The target was a DUF2007 domain-containing protein from a candidate division WOR-3 bacterium.

Target sequence: MALKVLYKPKSEIEAITIQSFLESIGIKAFIRSYDLPYFDGIAKMMKAHWGEILVAEEDFEKANEFLKEFLSEKND

Starting nanobody, numbered sequentially along the chain: QVQLQESGGGLVQAGGSLRLSCAASGRISSSYLMGWFRQAPGKEREFVAAVRLSSGRTYNADSVKGRFTISRDNAKNTVSLQMNSLKPEDTAVYYCAAIKFDEDSDEPDNYWGQGTQVTVSS

Here is the predicted structure of the unmutated complex.
């Protein structure tokens, strides 16, 4: 099973929330947290990511479509 | 500083119901998703349910679909979780949270409550 990076959450809570949403539509998602301590000061000045959400290659298009729709709802 | 305070936890028999409430100490922007997470002893924290404050759209984990209903109360700054048909596996500490998916900031804009214990006896 080949895994592709779908999304890079900024926090653990964001990661587990998106993972749960994907699972509710039948997509298994995996979470991998980054260890990025050497960029601590730089991370405050840049958009830093907490980790990655990965899905199987065959699920990527469906997962990406869902995620685009979910993120587009943030300010109605 | 916004603080989240949970209430309504307790002990209940299997098949019973509880209603959790989460009150925010200040205004929370409509751009937030507010909801509930839970953690049982020895297990990872898991998502339970959430409502997007801007649209009112709700999201539920598969494990609680049909049994739990999240709602935003008429009073502003509160969300509630109606938990029906409770099972022993619902036993956990339940945390209220507010989550902002904001690509403009490298600082997480997340708020967490202190947690409230829910215990479901068989």
């Amino acid at each position: 099973m080949a895994l592709k990076v779908l999304y890079k959450p900024k926090s653990e809570i964001e990661a587990i929330t998106i993972q749960s949403f994907l699972e509710s539509i039948g997509i298994k998602a995996f979470i991998r947290s980054y260890d990025l301590p050497y960029f601590d000061g730089i991370a405050k000045m840049m958009k830093a990511h907490w980790g990655e959400i990965l899905v199987a290659e065959e699920d990527f298009e469906k997962a990406n479509e869902f995620l685009k729709e979910f993120l587009s709802e943030k300010n109605d | 500083q916004v603080q989240l305070q949970e209430s309504g936890g307790g002990l209940v028999q299997a098949g019973g119901s509880l209603r959790l409430s989460c009150a925010a100490s200040g205004r929370i922007s409509s751009s937030y998703l507010m909801g509930w997470f839970r953690q049982a002893p020895g297990k990872e924290r898991e998502f339970v349910a959430a409502v997007r404050l801007s649209s009112g759209r709700t999201y539920n984990a598969d494990s609680v679909k049909g049994r739990f209903t999240i709602s935003r109360d008429n009073a502003k700054n509160t969300v509630s979780l109606q938990m029906n048909s409770l099972k022993p596996e619902d036993t956990a500490v339940y945390y209220c949270a507010a989550i902002k998916f904001d690509e403009d900031s490298d600082e997480p804009d997340n708020y967490w409550g202190q947690g409230t214990q829910v215990t479901v006896s068989s």

All structures and effects on binding described here were computed, and none was measured by experiment.

## Step 1: Leu33Ala and Tyr59Glu

When Leu33Ala and Tyr59Glu were modeled in the starting nanobody, the first parent, the complex was severely destabilized. Both original side chains had rested against target Phe21, and Tyr59 had also contacted target Phe70 and hydrogen-bonded to Glu73. The variant could not be placed reliably, perhaps because it stripped away nonpolar surface and brought a negative charge near target Glu73.

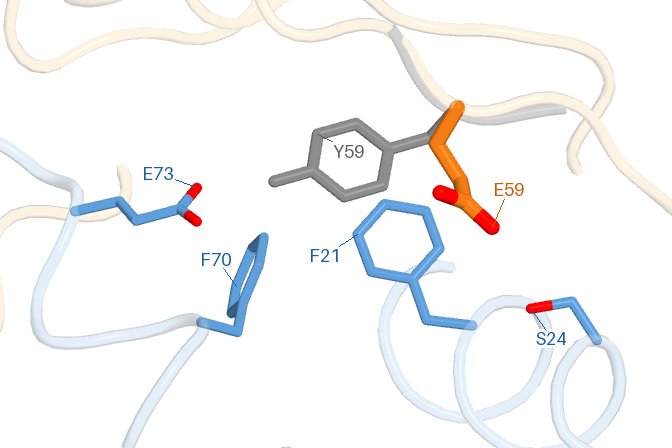
Tyr59Glu overlaid on the parent's pose, with the old side chain gray, the new one orange, and target Phe21, Ser24, Phe70 and Glu73 blue. Here and below, any dashes link polar atoms that lie close in one sampled model; the text follows the consensus of the predictions, so the two can differ.

## Step 2: Ala97Pro, Asp102Asn, Asp104Pro and Asp106Gly

Predicted affinity following these CDR3 swaps turned out essentially unchanged. Pro97 sat more closely against target Ile13, and Asn102 traded a backbone hydrogen bond to target Lys10 for bonds to Tyr7 and Glu14. Binder positions 104 and 106 remained peripheral. The new contacts brought no net advantage, and the parent was kept.

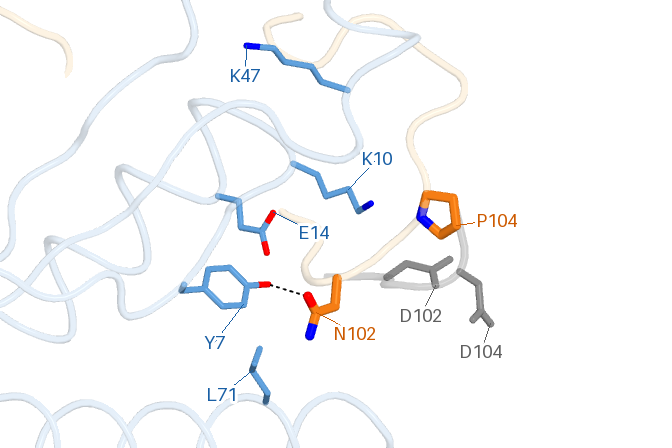
Asp102Asn and Asp104Pro with target Tyr7, Lys10 and Glu14.

## Step 3: Ile99Met, Phe101Asp, Asp104Gln and Asp106Val

This variant was predicted to lose much of its affinity and had no dependable binding mode. In the parent, Ile99 lay against target Ile13, while Phe101 nestled among target Glu14, Thr17, Ile18, Phe70 and Leu71. A small, charged aspartate probably suited that largely nonpolar pocket poorly, though the other swaps may have contributed.

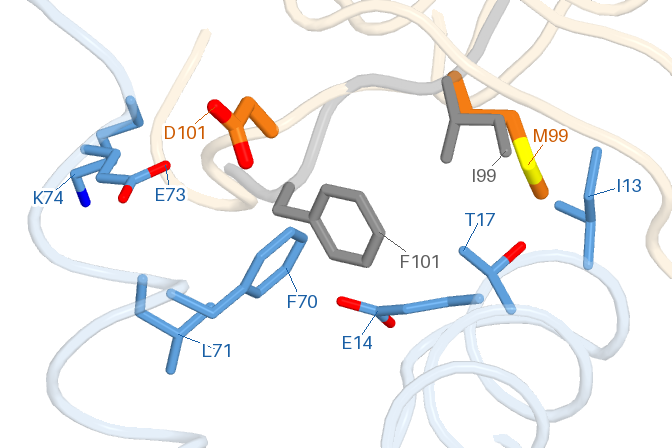
Phe101Asp and Ile99Met overlaid on the parent's pose, with target Ile13, Thr17, Phe70 and Leu71.

## Step 4: Arg57Ile and Asp104Asn

Placed in the parent, Arg57Ile and Asp104Asn seemed unfavorable to modeled binding. Arg57 had formed a salt bridge with target Glu73, which the shorter, uncharged isoleucine only grazed. Asn104 gave up just a faint contact with target Lys10, making position 57 the likelier cause.

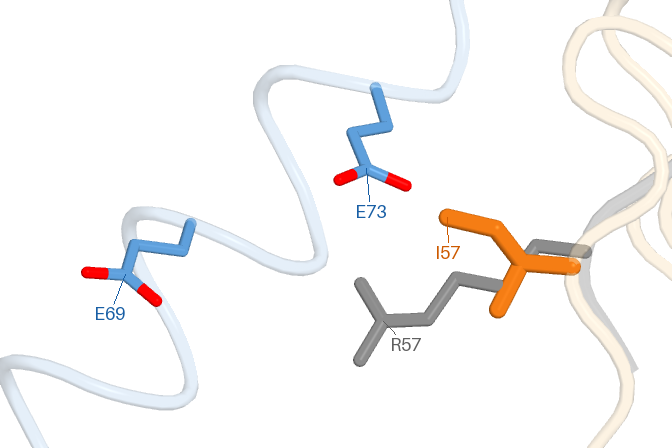
Arg57Ile with target Glu69 and Glu73.

## Step 5: Tyr59Arg, Phe101Thr, Asp102Ser and Asp106Trp

The computation for these swaps gave far weaker binding, with no credible placement on the target. Binder Tyr59 and Phe101 had both leaned on target Phe70, and removing both rings plausibly dismantled the hydrophobic center of the interface. Less seemed at stake at Asp102, which had bonded to target Lys10 through its backbone, or at the outlying Asp106.

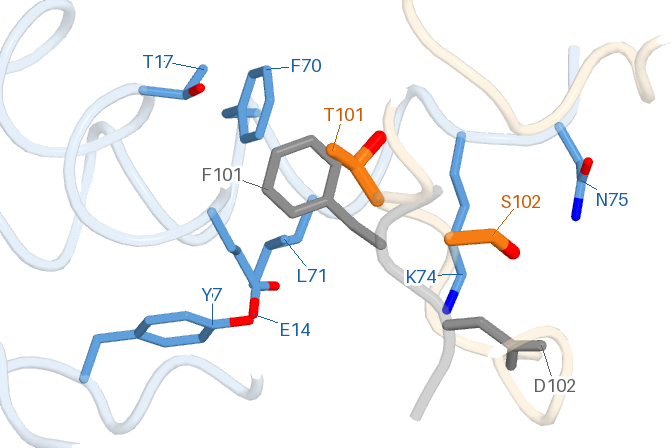
Phe101Thr and Asp102Ser overlaid on the parent's pose, with target Glu14, Thr17, Phe70 and Leu71.

## Step 6: Arg52Trp and Asn110Asp

When Arg52Trp and Asn110Asp were modeled, the complex was stabilized. Trp52 surrendered arginine's salt bridge to target Glu73 but kept the hydrogen bond to the backbone of target Phe70, and its packing extended from Phe70 and Glu73 to Lys74. An indole offers both a broad face and an NH donor, which may explain the fit.

Asp110 retained asparagine's contacts with target Ser11 and Ile13, although its charge now lay near target Glu14. Elsewhere, binder Ser54 reached target Asp76, while binder Tyr59 lost its hydrogen bond to target Glu73. Both swaps were carried into the new parent.

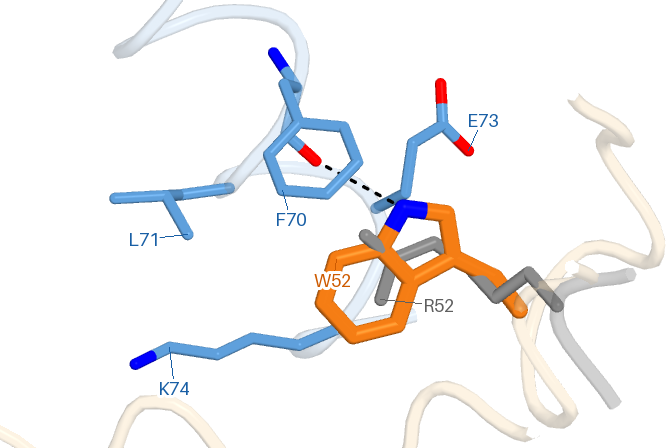
Arg52Trp with target Phe70, Leu71, Glu73 and Lys74.

## Step 7: Tyr59Trp and Phe101Thr

Computed affinity following Tyr59Trp and Phe101Thr turned out far lower, and no convincing complex emerged. Threonine was probably too small for the pocket that binder Phe101 had filled, while tryptophan may have been too bulky for tyrosine's place against target Phe21 and Phe70. The two effects could not be separated.

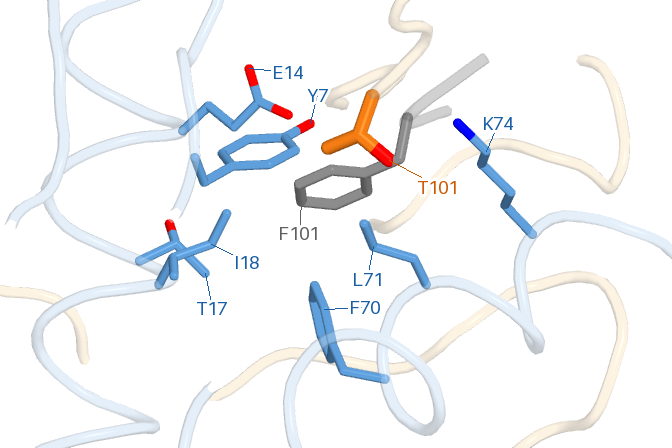
Phe101Thr with target Glu14, Thr17, Ile18, Phe70 and Leu71.

## Step 8: Ser31Asp, Ser55Thr, Arg57Lys and Asp110Asn

This variant was expected to keep roughly the parent's affinity and was not adopted. Asp31 loosened its contact with target Lys74, whereas Thr55 settled against target Lys74, Asn75 and Asp76. Lys57 stayed beside target Glu73 without the salt bridge. Restoring binder Asn110 carried no evident cost, hinting that Trp52 drove the gain in step 6, although compensation among these swaps was possible.

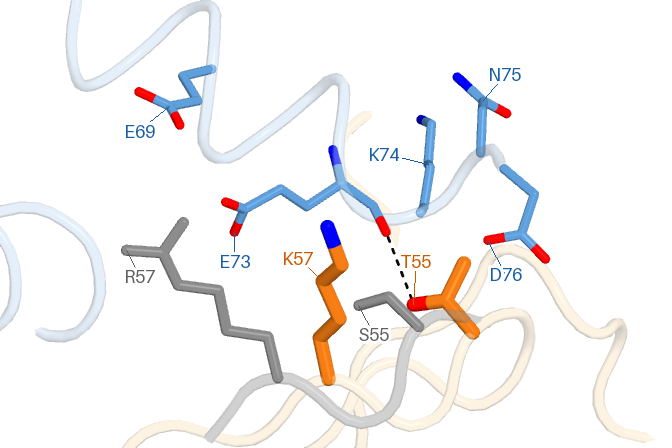
Ser55Thr and Arg57Lys with target Glu73, Lys74, Asn75 and Asp76.

## Step 9: Ser31Ala, Leu33Gln, Tyr59Arg and Asp110Gly

Much weaker binding was computed for this set, and its orientation on the target was uncertain. Binder Leu33 and Tyr59 had both covered target Phe70, a nonpolar surface that glutamine and arginine presumably matched less well. Gly110 also lacked a side chain to offer target Ser11, the hydrogen-bond partner of Asp110.

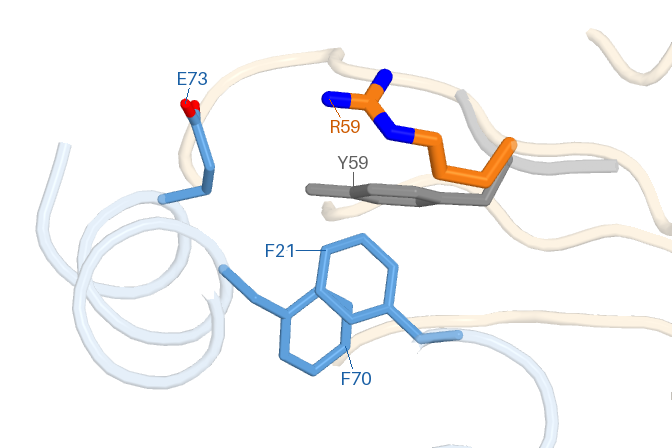
Tyr59Arg overlaid on the parent's pose, with target Phe21, Phe70 and Glu73.

## Step 10: Arg57Lys and Ser105Ala

In the parent, Arg57Lys and Ser105Ala seemed inconsequential for predicted binding, and neither was retained. Ala105 preserved the hydrogen bond to target Lys10, which used the binder's backbone and so needed no serine hydroxyl. Lys57 again contacted target Glu73 without a salt bridge. Set beside step 4, this suggested that a long, positive side chain mattered more than the exact ion pair.

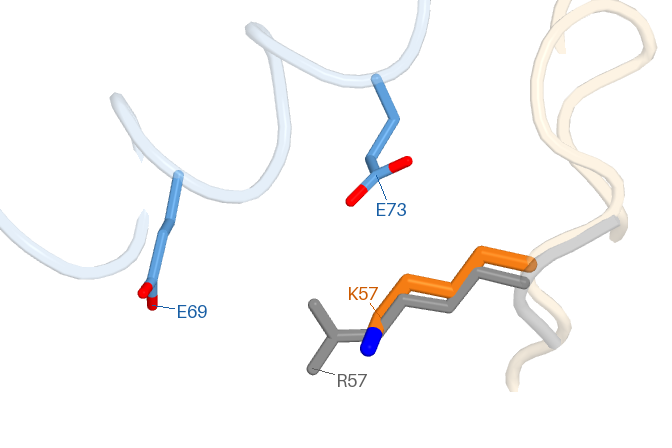
Arg57Lys with target Glu69 and Glu73.

## Step 11: Arg57Tyr, Tyr59Phe, Asp104Val and Asp110Leu

When these swaps were modeled, the complex was greatly destabilized and its geometry became unreliable. Phe59 conserved the ring that had faced target Phe21 and Phe70, but Tyr57 removed the charge opposite target Glu73, and the Leu110 side chain could not hydrogen-bond to target Ser11. The combined loss of polar groups may have been responsible.

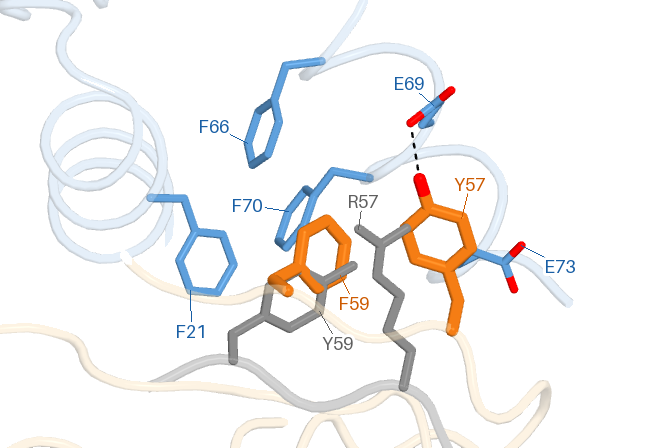
Tyr59Phe and Arg57Tyr with target Phe21, Phe70 and Glu73.

## Step 12: Arg57Met, Tyr59Leu, Asp106Gln and Asp110Arg

Predicted affinity after these swaps fell sharply, leaving no trustworthy structure to inspect. Methionine offered length but no charge to target Glu73, and leucine offered no flat ring to target Phe21 and Phe70. Arg110 might have relieved repulsion from target Glu14, but any such benefit did not rescue the combination.

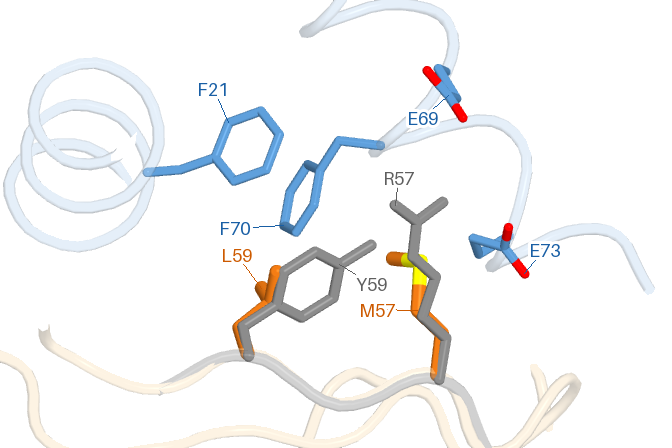
Tyr59Leu and Arg57Met overlaid on the parent's pose, with target Phe21, Phe70 and Glu73.

## Step 13: Trp52Asp, Ser54Arg, Phe101Arg and Asp102Ile

This variant was predicted to suffer a large loss of affinity and found no well-defined site. Binder Trp52 and Phe101 had both pressed against target Phe70, and both became charged residues, which are costly to bury. Asp52 may also have been repelled by target Glu73.

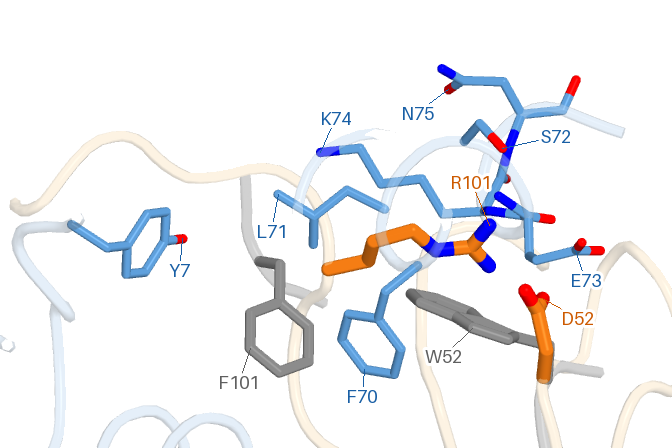
Phe101Arg and Trp52Asp overlaid on the parent's pose, with target Phe70, Leu71, Glu73 and Lys74.

## Step 14: Ser55Thr, Lys100Asn, Ser105Pro and Glu107Ala

Introduced together, these swaps appeared favorable to modeled binding. Thr55 kept serine's hydrogen bond to target Glu73 and, with its extra methyl group, added packing against Glu73 and Asp76. Lys100 had only brushed the like-charged target Lys74, whereas the neutral Asn100 hydrogen-bonded to it and made a backbone bond to target Lys10. Pro105 exchanged a backbone bond to target Lys10 for contact with Ala48, and Ala107 remained marginal.

Binder Phe101 and Asp102 also picked up contacts with target Tyr7, suggesting that CDR3 had settled more closely, perhaps stiffened by proline. No single swap could be credited, and all four passed into the new parent.

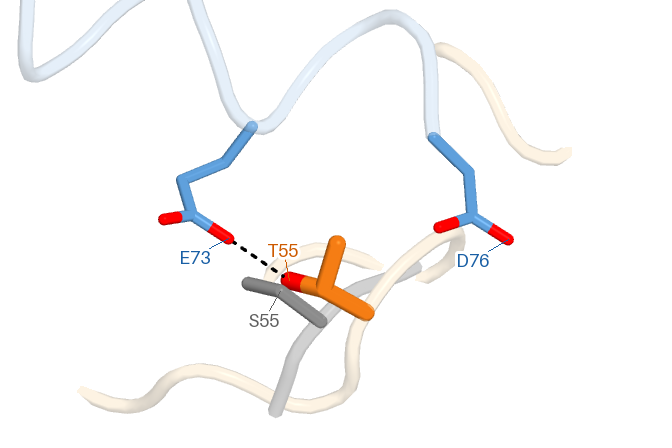
Ser55Thr with target Glu73 and Asp76.

## Step 15: Thr55Ser, Arg57Lys, Pro105Ala and Ala107Glu

The calculation for this partial reversal gave weaker binding. Ser55 kept the hydrogen bond to target Glu73 but lost threonine's packing, while Lys57 maintained the salt bridge this time. Ala105 contacted target Lys10 instead of Ala48, and binder Asp102 and Glu103 lost contacts with target Tyr7. Keeping Asn100 was apparently not enough to preserve the loop's fit.

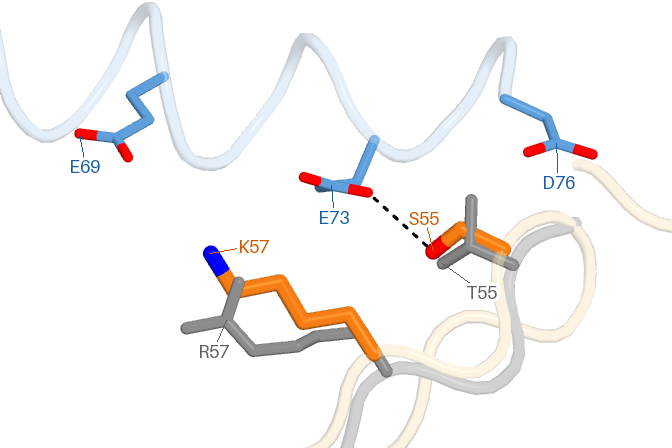
Thr55Ser and Arg57Lys with target Glu69, Glu73 and Asp76.

## Step 16: Tyr59Gln, Ile99Val, Pro105Tyr and Asp109Thr

Modeling these swaps strongly destabilized the complex, and the nanobody shifted on the target. Gln59 left target Phe70 and hydrogen-bonded to Ser20, Tyr105 found no lasting partner, and binder Trp52 lost its packing against target Glu73. The new hydrogen bonds evidently did not make up for the disturbed aromatic packing.

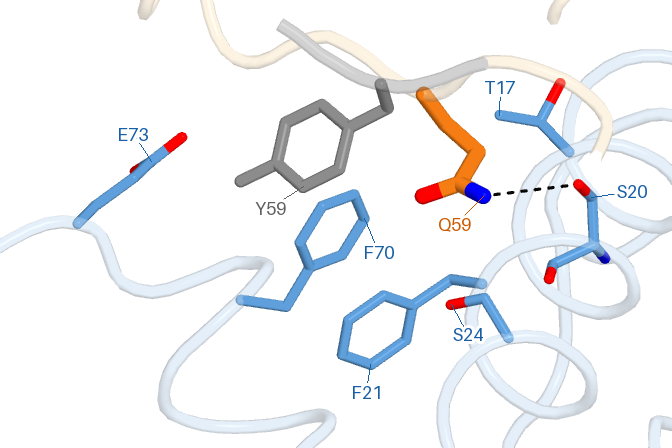
Tyr59Gln with target Thr17, Ser20, Phe21 and Phe70.

## Step 17: Trp52Phe, Glu103Asp, Pro105Ala and Asp109Glu

Computed affinity following these swaps turned out much lower, with no reliable bound arrangement. Phenylalanine lacked the NH that Trp52 could donate to the backbone of target Phe70. The shorter Asp103 may have failed to reach target Tyr7 and the backbone of Lys8 as glutamate had, and Ala105 removed the ring that had met target Ala48. Several modest changes may have added up.

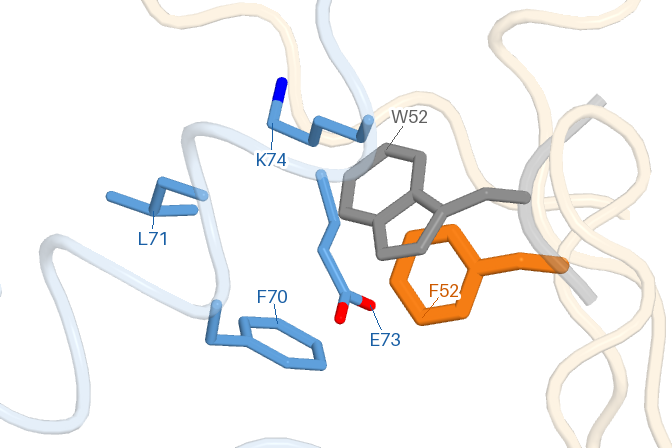
Trp52Phe with target Phe70, Leu71, Glu73 and Lys74.

## Step 18: Asn100Leu and Pro105Ser

The variant with Asn100Leu and Pro105Ser was expected to lose affinity. Leu100 kept the backbone bond to target Lys10 but not the hydrogen bond to Lys74, and Ser105 let go of target Ala48. Binder Asp102 and Glu103 lost contacts with target Tyr7, as in step 15. Both variants lacked Pro105, consistent with proline helping to shape the loop.

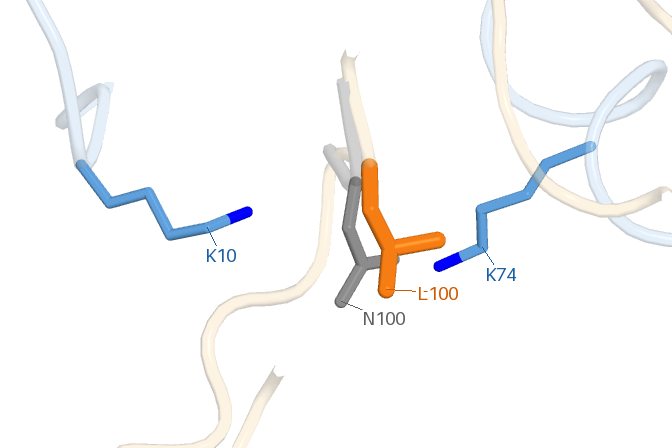
Asn100Leu with target Lys10 and Lys74.

## Step 19: Arg57Ile and Asp109Thr

Placed in the parent, Arg57Ile and Asp109Thr seemed highly unfavorable to predicted binding, and no clear binding mode remained. As in step 4, isoleucine removed the charge that paired with target Glu73. Binder Asp109 had only skimmed target Lys10, so the contacts did not explain why this loss was larger.

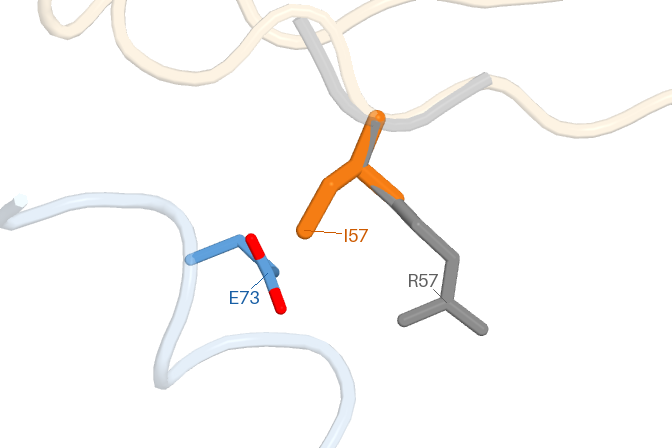
Arg57Ile overlaid on the parent's pose, with target Glu73.

## The resulting design

The best design was the parent established in step 14, carrying Arg52Trp, Ser55Thr, Lys100Asn, Ser105Pro, Glu107Ala and Asn110Asp. It was predicted to bind far better than the starting nanobody, although its interface was modeled with only moderate confidence.

Final sequence: QVQLQESGGGLVQAGGSLRLSCAASGRISSSYLMGWFRQAPGKEREFVAAVWLSTGRTYNADSVKGRFTISRDNAKNTVSLQMNSLKPEDTAVYYCAAINFDEDPDAPDDYWGQGTQVTVSS

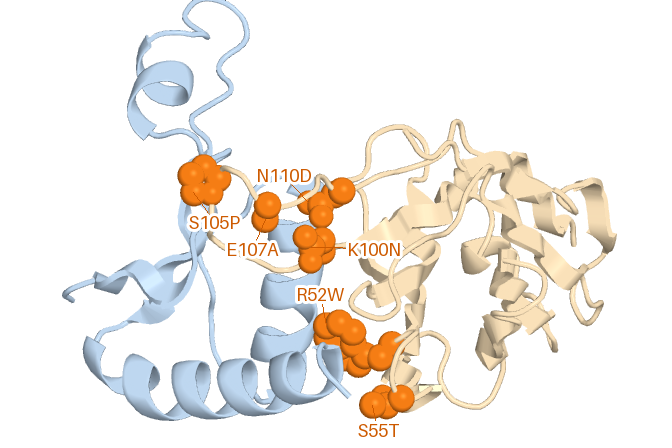
The whole final complex, with the target pale blue, the binder pale orange and the side chains that differ from the start as orange spheres.

The predictions favored a cluster of binder aromatics around target Phe70: Phe101 in the pocket that included target Ile18 and Leu71, Tyr59 against target Phe21, and Trp52 supplying both surface and a hydrogen-bond donor. Binder Phe37, Phe47, Ile99 and Trp112 covered the target helix from Ile13 to Phe21.

Around that core, the models favored a long, positive side chain at binder position 57 and threonine at 55, both facing target Glu73. In CDR3 they favored a neutral, polar Asn100 opposite target Lys74, together with a rigid Pro105 beside target Ala48. Either aspartate or asparagine at 110 could hydrogen-bond to target Ser11.

The predictions argued against replacing Tyr59 or Phe101, removing the donor at 52, neutralizing 57, or giving up Pro105 once it was in place. Because swaps always came in groups, each of these preferences remained an inference from the pattern across variants.